# Fitting a minibinder to a phage tail terminator protein

How can a small protein grip a surface where greasy side chains lie among charged groups and exposed backbone? It has to cover the nonpolar parts without stranding polar groups that would otherwise bond to water. That is the problem posed by this site on a phage tail terminator protein from Pyramidobacter.

The target sequence, possibly a single domain, is: MTLVEAIRALVAGAGVQNVYIVDAPESLLSAGAVVVIPYGADTYETLPIGMQHFQIRVSAASFVASEALCWQAFRALADKTITGADRRCISSVAANQEPFFLGKEDALYIHEFNVQVTACWKE

The starting minibinder, 73 residues long, is: MSRRERRRELLEKVEEALKNPDRAFEDKEPPGYSHSAPGPDGRFEVTIPGFTLSLSRKNFRVFLEMLREVLRR

Predicted structure:
């Protein structure tokens, strides 16, 4: 199971039915959707630590629905130990990166937060 | 100093941090490592070159255990 698949599974396991990687079906955005978007990775030769970055983007037809769904995803992903890419990993949210309102696009209200997945590896 | 010697020194400090997790710790020798005492929200901040992690007490201990495991080889 890849790291992005493990992230999706954590959100789905918390009871979110519409969880997608990269893209969600357009017809489902107003019904409430969580989209997991990988956007970078850091690896450091001087320490046995790697980090992958994911944006969690949430949409719904109302502000309250979008906000509630985003907080549900946040609680599913913050401060977790997970297994991905054959190693134990920690999912964490950066300080001051709690869910926030990104904006309204057409009839959709959008919230987001970012999550980091950190792992240590053998050399 | 050799890479192995630096790892051994970091390992000793990680093991001390596991015994006394509520004390802030800083290793200024390159590449650098630090973590805070718990803040008002009970969270720990770990800083390594290029990024900072905000961790719960539970995940801070898990992070230290993961780092210890790798440093022991």
């Amino acid at each position: 199971m890849t790291l992005v698949e493990a992230i999706r599974a954590l959100v789905a396991g918390a009871g979110v039915q519409n969880v997608y990687i990269v893209d969600a079906p357009e017809s489902l955005l107003s019904a409430g959707a969580v989209v997991v978007i990988p956007y970078g990775a850091d690896t450091y030769e001087t320490l046995p630590i790697g980090m992958q970055h994911f944006q969690i983007r949430v949409s719904a037809a109302s502000f309250v629905a979008s906000e509630a769904l985003c907080w549900q995803a946040f609680r599913a992903l913050a401060d977790k130990t997970i297994t991905g890419a054959d190693r134990r990993c920690i999912s964490s949210v950066a300080a001051n990166q709690e869910p926030f309102f990104l904006g309204k696009e057409d009839a959709l209200y959008i919230h987001e937060f970012n999550v980091q997945v950190t792992a240590c590896w053998k050399e | 100093m050799s890479r192995r010697e630096r790892r051994r020194e970091l390992l000793e400090k990680v093991e001390e941090a596991l015994k006394n997790p509520d004390r802030a710790f800083e290793d200024k020798e390159p590449p650098g490592y630090s973590h805070s005492a718990p803040g008002p929200d009970g969270r720990f901040e770990v800083t390594i070159p290029g990024f900072t992690l905000s961790l719960s007490r539970k995940n801070f201990r898990v992070f230290l255990e993961m780092l210890r495991e790798v440093l022991r080889r």

Every structure and effect here is computed, and none comes from a binding measurement. Each trial alters the parent sequence, the best design so far. Changed residues always belong to the binder, and the residues they touch to the target.

## 1. What do R6S and S56F do together?

Arg6, in the first helix, grazes the target's Thr46, and the loop residue Ser56 rests against Asp79. Predicted affinity is lower, and no reliable binding arrangement emerges. A phenyl ring may be a poor neighbour for a carboxylate, though either change could be responsible.

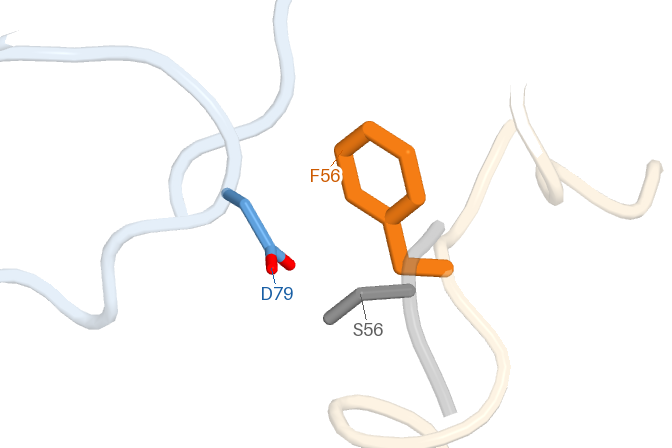
S56F beside the target's Asp79, with the old side chain gray, the new one orange and target residues blue. Each close-up shows one of several predicted models, with close polar atoms joined by dashes; the text counts only contacts that most of the models share.

## 2. How does M66Y fare?

Met66, in the second helix, lies against the target's Arg88, Ile90, Ala119 and Cys120. The predicted effect is strongly negative, with no trustworthy placement of the binder. Flexible methionine can probably follow a surface that a rigid ring cannot.

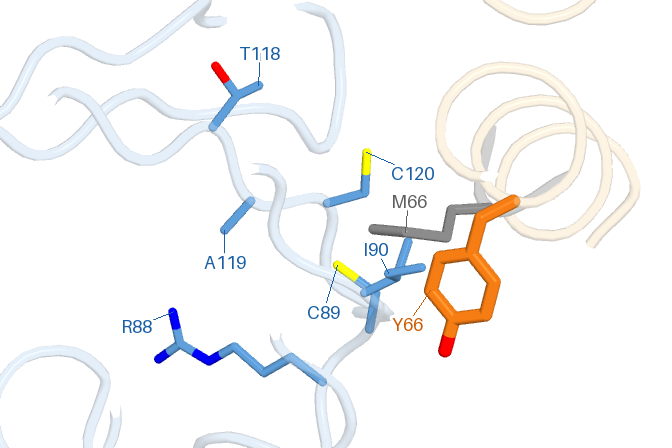
M66Y with the target's Arg88, Ile90, Ala119 and Cys120.

## 3. What follows from E15L and I48V?

Neither Glu15, in the first helix, nor Ile48, on a strand, touches the target consistently. The pair is expected to enhance affinity greatly and enters the parent sequence.

Leu15 makes no lasting contact, but Val48 meets the target's Tyr44. The binder's Pro49 trades its hydrogen bond to Tyr44 for a backbone-to-backbone bond with Glu45, while its Leu67 and Val70 reach Tyr44 and Leu47 respectively. The smaller valine may let this region settle, but this trial cannot divide the credit.

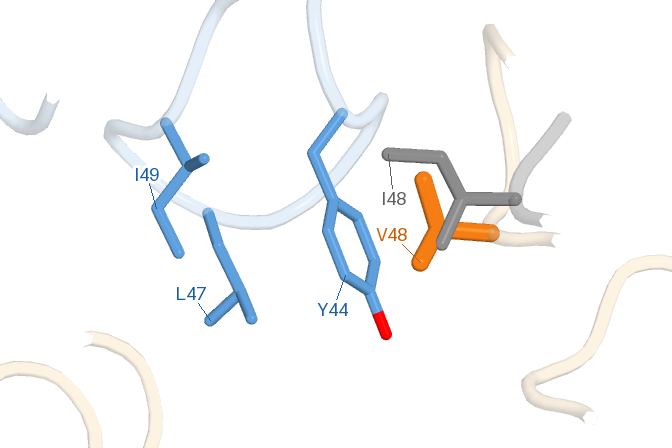
I48V near the target's Tyr44, Leu47 and Ile49.

## 4. What about M66F with R73Y?

Met66 now contacts the target's Ala119, and the terminal Arg73 hydrogen-bonds to the backbone of Trp121. Predicted affinity is far lower, and the binder finds no dependable position. A ring at 66 is again suspect, although losing the arginine may also matter.

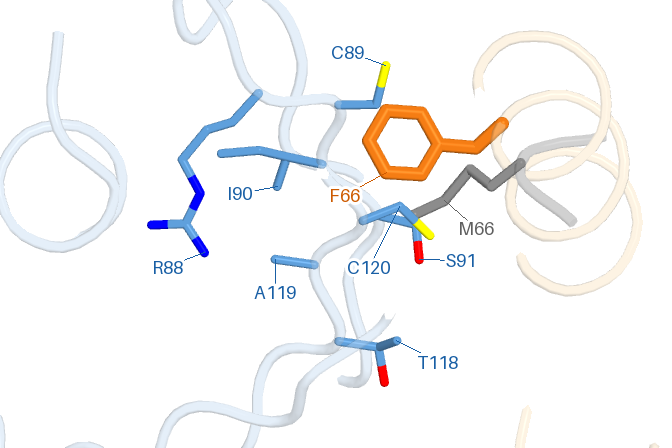
M66F with the target's Ile90, Thr118, Ala119 and Cys120.

## 5. Where do P49S and N59I lead?

Pro49 lies against the target's Tyr44 and Glu45 and bonds to the latter's backbone. Asn59, in the second helix, touches Ile90 and hydrogen-bonds to Thr81 and the backbones of Lys80 and Ser91. These changes are expected to reduce affinity sharply.

Ser49 keeps only Tyr44. Ile59 touches Asp79, Lys80 and Ile90, but its side chain cannot form hydrogen bonds. Losing polar anchors at both positions is the likely cost.

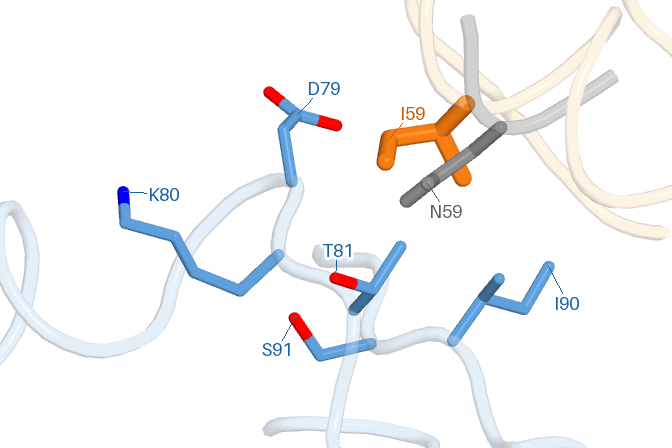
N59I among the target's Asp79, Lys80, Thr81, Ile90 and Ser91.

## 6. What does L67V do?

Leu67, in the second helix, presses against the target's Tyr44 and Ile49. The predicted effect is positive, so valine is carried forward.

Val67 only brushes Tyr44, Leu47 and Ile49. However, the binder's Pro31 gains a backbone hydrogen bond to Thr46, and its Met66 reaches Ile49. Less bulk may help the neighbours seat themselves.

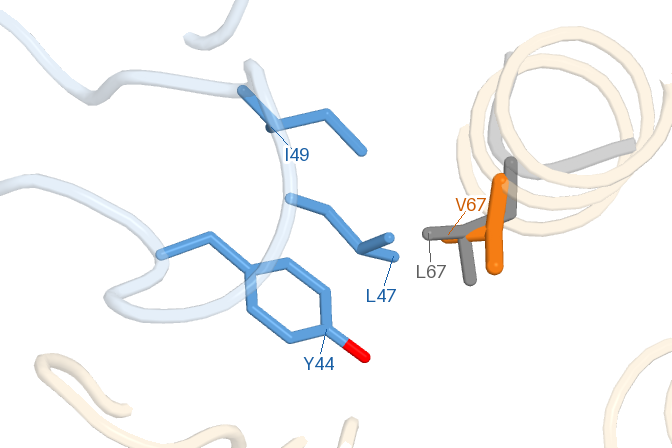
L67V beside the target's Tyr44, Leu47 and Ile49.

## 7. How do R43Y and V48K play out?

Arg43, in a loop, forms a salt bridge with the target's Asp79, and Val48 contacts Tyr44. Predicted affinity is much lower.

The binder shifts. Tyr43 touches Asp79 without pairing its charge, and Lys48 lies along Tyr44 and Met51. New hydrogen bonds to Asp79 apparently cannot offset the lost salt bridge and the lost backbone bonds to Tyr44 and Glu45.

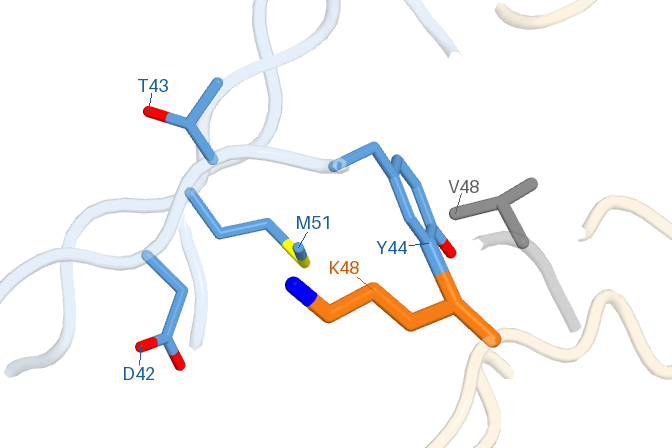
V48K near the target's Asp42, Thr43, Tyr44 and Met51.

## 8. What comes of D27L and L53M?

Both sit on strands: Asp27 has no lasting target contact, while Leu53 touches the target's Met51. The pair is expected to enhance affinity and joins the parent sequence.

Leu27 also stays out of the interface, whereas Met53 keeps Met51 and adds Thr118. Its longer reach is a plausible explanation, though Leu27 could contribute through the fold.

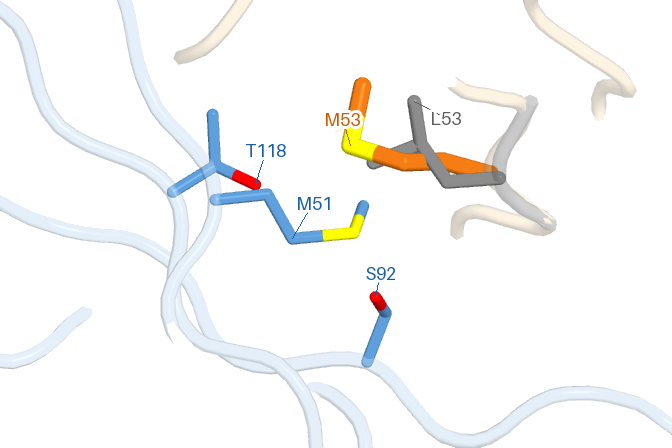
L53M with the target's Met51, Ser92 and Thr118.

## 9. What happens with V48I?

Val48 rests on the target's Tyr44, and isoleucine restores the starting residue, one carbon larger. The predicted effect is strongly negative.

Ile48 still touches Tyr44, but the binder's backbone bonds to Glu45 and Thr46 disappear. The extra bulk probably disturbs the fit against that target loop, which supports a role for valine in trial 3.

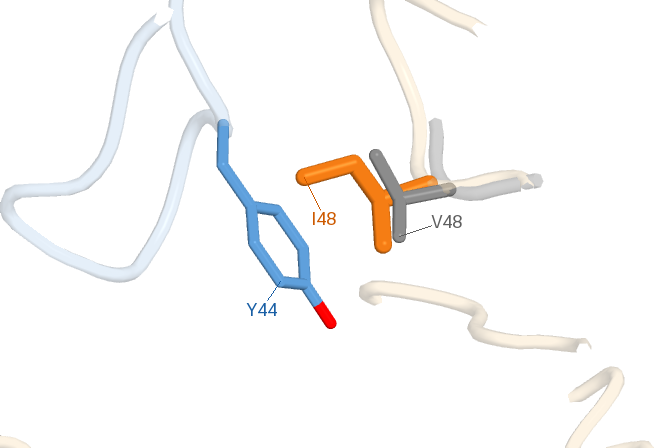
V48I against the target's Tyr44.

## 10. What is the effect of G32A and K58V?

The loop residue Gly32 hydrogen-bonds through its backbone to the target's Tyr44, and Lys58, in the second helix, skims Thr81. Together the changes are expected to reduce affinity greatly.

Ala32 keeps its bond and Val58 has no stable contact, but the binder moves and loses its backbone bonds to Glu45 and Thr46. The added methyl may strain the loop, or valine may unsettle the helix.

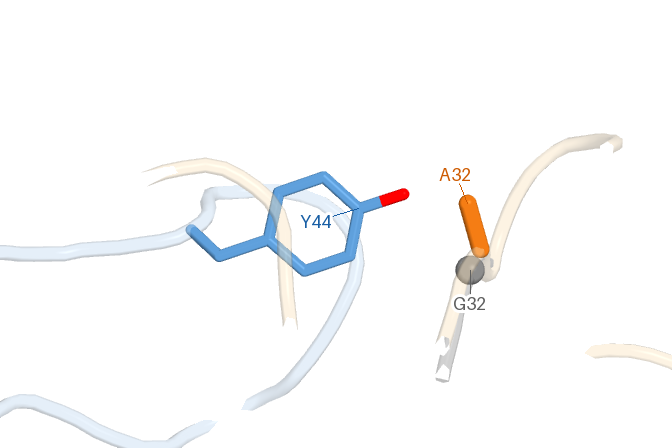
G32A beside the target's Tyr44.

## 11. How does F63P fare?

Phe63, in the second helix, contacts the target's Tyr44, Ile49, Ile90 and Thr118. Predicted affinity is far lower, with no credible docking. Proline removes a broad nonpolar surface and a helical hydrogen bond, so both packing and fold probably suffer.

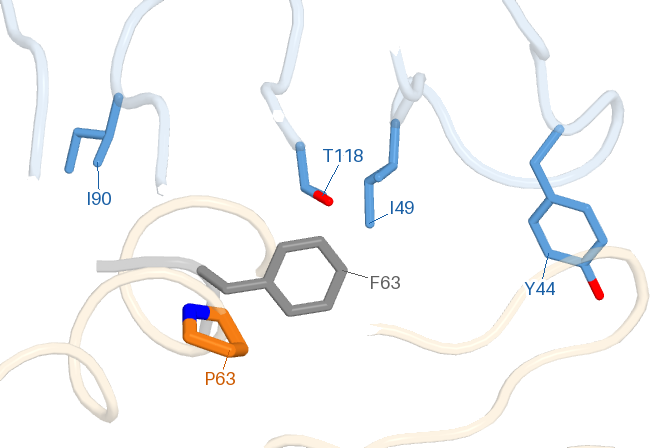
F63P among the target's Tyr44, Ile49, Ile90 and Thr118.

## 12. What about L10Q with V62L?

Leu10, in the first helix, just reaches the target's Tyr44, while Val62, in the second, sits against Arg88 and Ile90. The predicted effect is heavily negative, and the binder's placement becomes uncertain. Polar glutamine might loosen the binder's core, or leucine might crowd the interface.

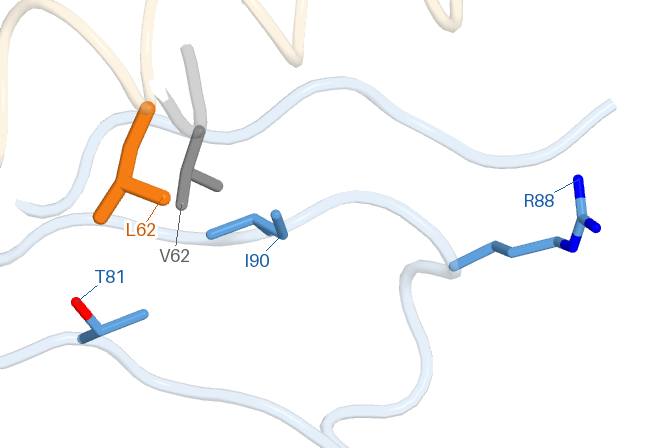
V62L near the target's Thr81, Arg88 and Ile90.

## 13. Where do G50A and M66W lead?

The loop residue Gly50 lightly touches the target's Asp42, Thr43 and Glu45, and Met66 covers Thr118, Ala119 and Cys120. The pair is expected to reduce affinity steeply and yields no reliable complex. Every aromatic tried at 66 has now accompanied a large predicted loss, suggesting limited room, although Ala50 may share the blame here.

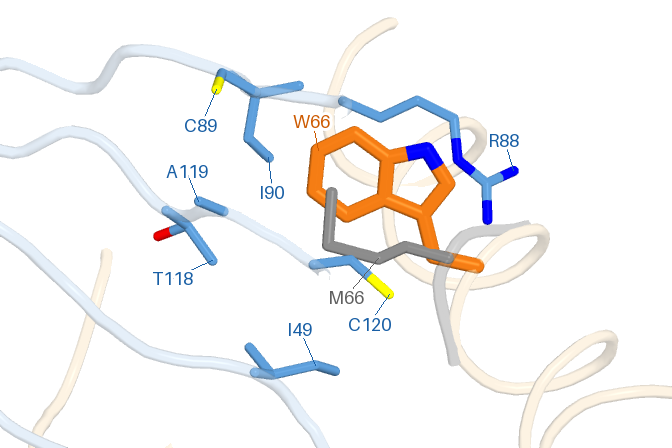
M66W with the target's Ile90, Thr118, Ala119 and Cys120.

## 14. What follows from F51H and N59Q?

Phe51, on a strand, spans the target's Asp42, Thr43, Tyr44, Met51 and Thr118. Asn59 holds its hydrogen bonds to Lys80, Thr81 and Ser91. Predicted affinity is much lower, and no convincing arrangement is found. Histidine is smaller and more polar than phenylalanine, and glutamine may overshoot asparagine's partners; either could explain it.

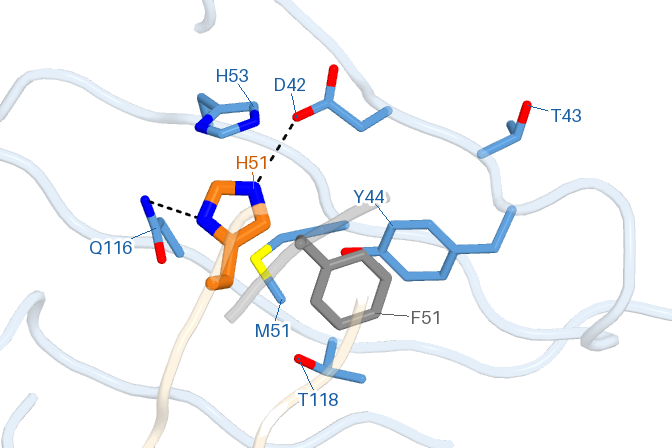
F51H with the target's Asp42, Thr43, Tyr44, Met51 and Thr118.

## 15. What do L55V and S56Q do?

Leu55, on a strand, contacts the target's Ile90, and Ser56 adjoins Asp79. The predicted effect is strongly negative, leaving the binding geometry unresolved. Valine may fall short of Ile90, or glutamine, like phenylalanine earlier, may be too large at 56.

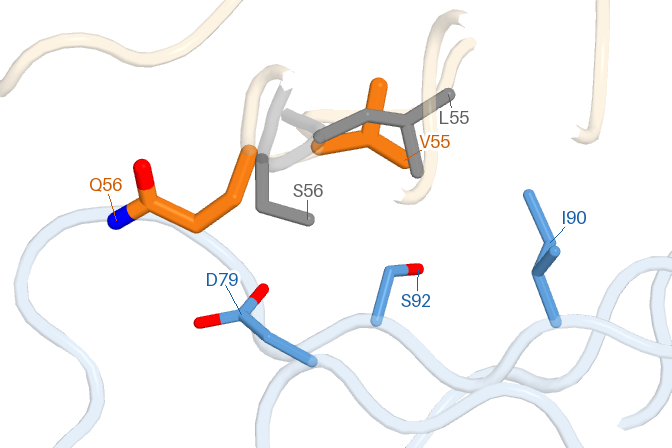
S56Q and L55V near the target's Asp79, Ile90 and Ser92.

## 16. What comes of Y33Q?

Tyr33, on a strand, makes only glancing contact with the target's Tyr44. This change is expected to reduce affinity.

Gln33 has no consistent target contact, and the binder's Pro31 and Gly32 lose their backbone bonds to Thr46 and Tyr44. The ring may therefore brace the adjoining loop.

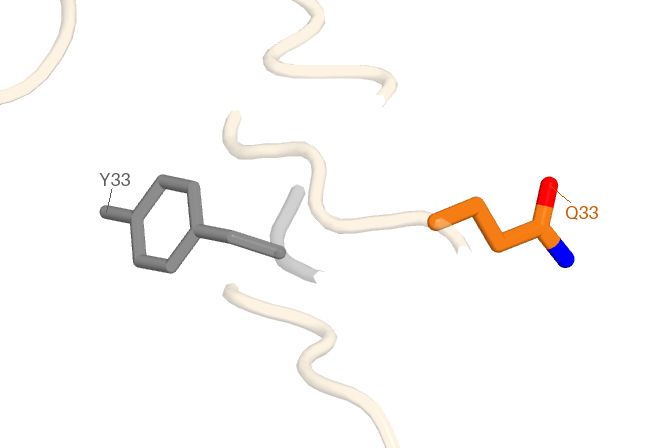
Y33Q, with the old binder laid onto the new pose and no target residue close enough to draw.

## 17. What happens with P31L?

Pro31, in that loop, hydrogen-bonds through its backbone to the target's Thr46. Predicted affinity is far lower.

Leu31 bonds to Tyr44 instead and touches Leu47. The binder's Gly32 loses its own bond to Tyr44, Phe51 leaves Thr118, and Leu55 leaves Ile90. Proline's rigidity probably keeps the loop aligned.

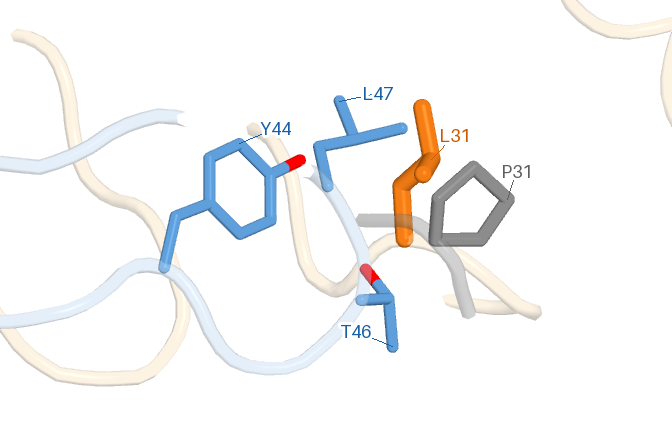
P31L near the target's Tyr44, Thr46 and Leu47.

## 18. How do F63L and R73L play out?

Phe63 bridges the target's Tyr44, Ile49, Ile90 and Thr118, and Arg73 bonds to the backbone of Trp121. The predicted effect is strongly negative.

Leu63 keeps no regular contact, and Leu73 rests against Lys122. The binder shifts, gaining a salt bridge from its Arg7 to Glu123 but losing backbone bonds to Tyr44, Glu45 and Thr46. Leucine may be too small at 63, though the change at 73 clouds that inference.

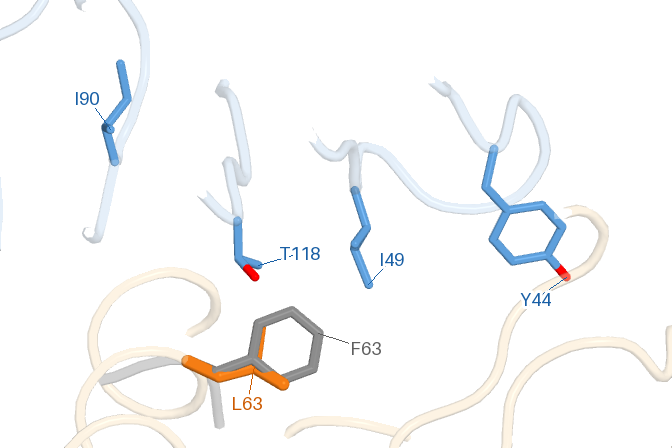
F63L among the target's Tyr44, Ile49, Ile90 and Thr118.

## What does this target want from a binder?

The best design comes from trial 8 and carries E15L, D27L, I48V, L53M and L67V. Its predicted affinity is far higher than the starting design's, and its interface is modelled with confidence.

Its sequence is: MSRRERRRELLEKVLEALKNPDRAFELKEPPGYSHSAPGPDGRFEVTVPGFTMSLSRKNFRVFLEMVREVLRR

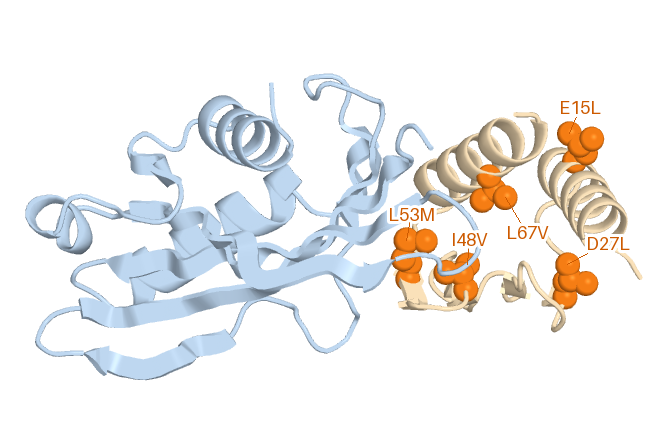
The final complex, with the target pale blue, the binder pale orange and side chains that differ from the start as orange spheres.

The predictions favor a fitted nonpolar centre over the target's Tyr44, Ile49, Met51, Ile90 and Thr118. The binder supplies phenylalanine at 51 and 63, flexible methionine at 53 and 66, and compact valine at 48 and 67. Its Leu55 and Val62 cover the target's Ile90, and its Val70 and Leu71 cover Leu47.

Around that centre, they favor backbone hydrogen bonds from the binder's Pro31, Gly32 and Pro49 to the target's Thr46, Tyr44 and Glu45 respectively. The binder's Asn59 offers a short amide to Lys80, Thr81 and Ser91, and its Arg73 bonds to the backbone of Trp121. Its Arg43 and Glu65 pair with the target's Asp79 and Arg88.

On the binder, the predictions argue against extra bulk at 48, aromatic rings at 66, proline at 63, leucine at 31 and glutamine at 33. Larger residues at 56 and replacements for Asn59 also look unfavorable, although that evidence comes only from paired changes.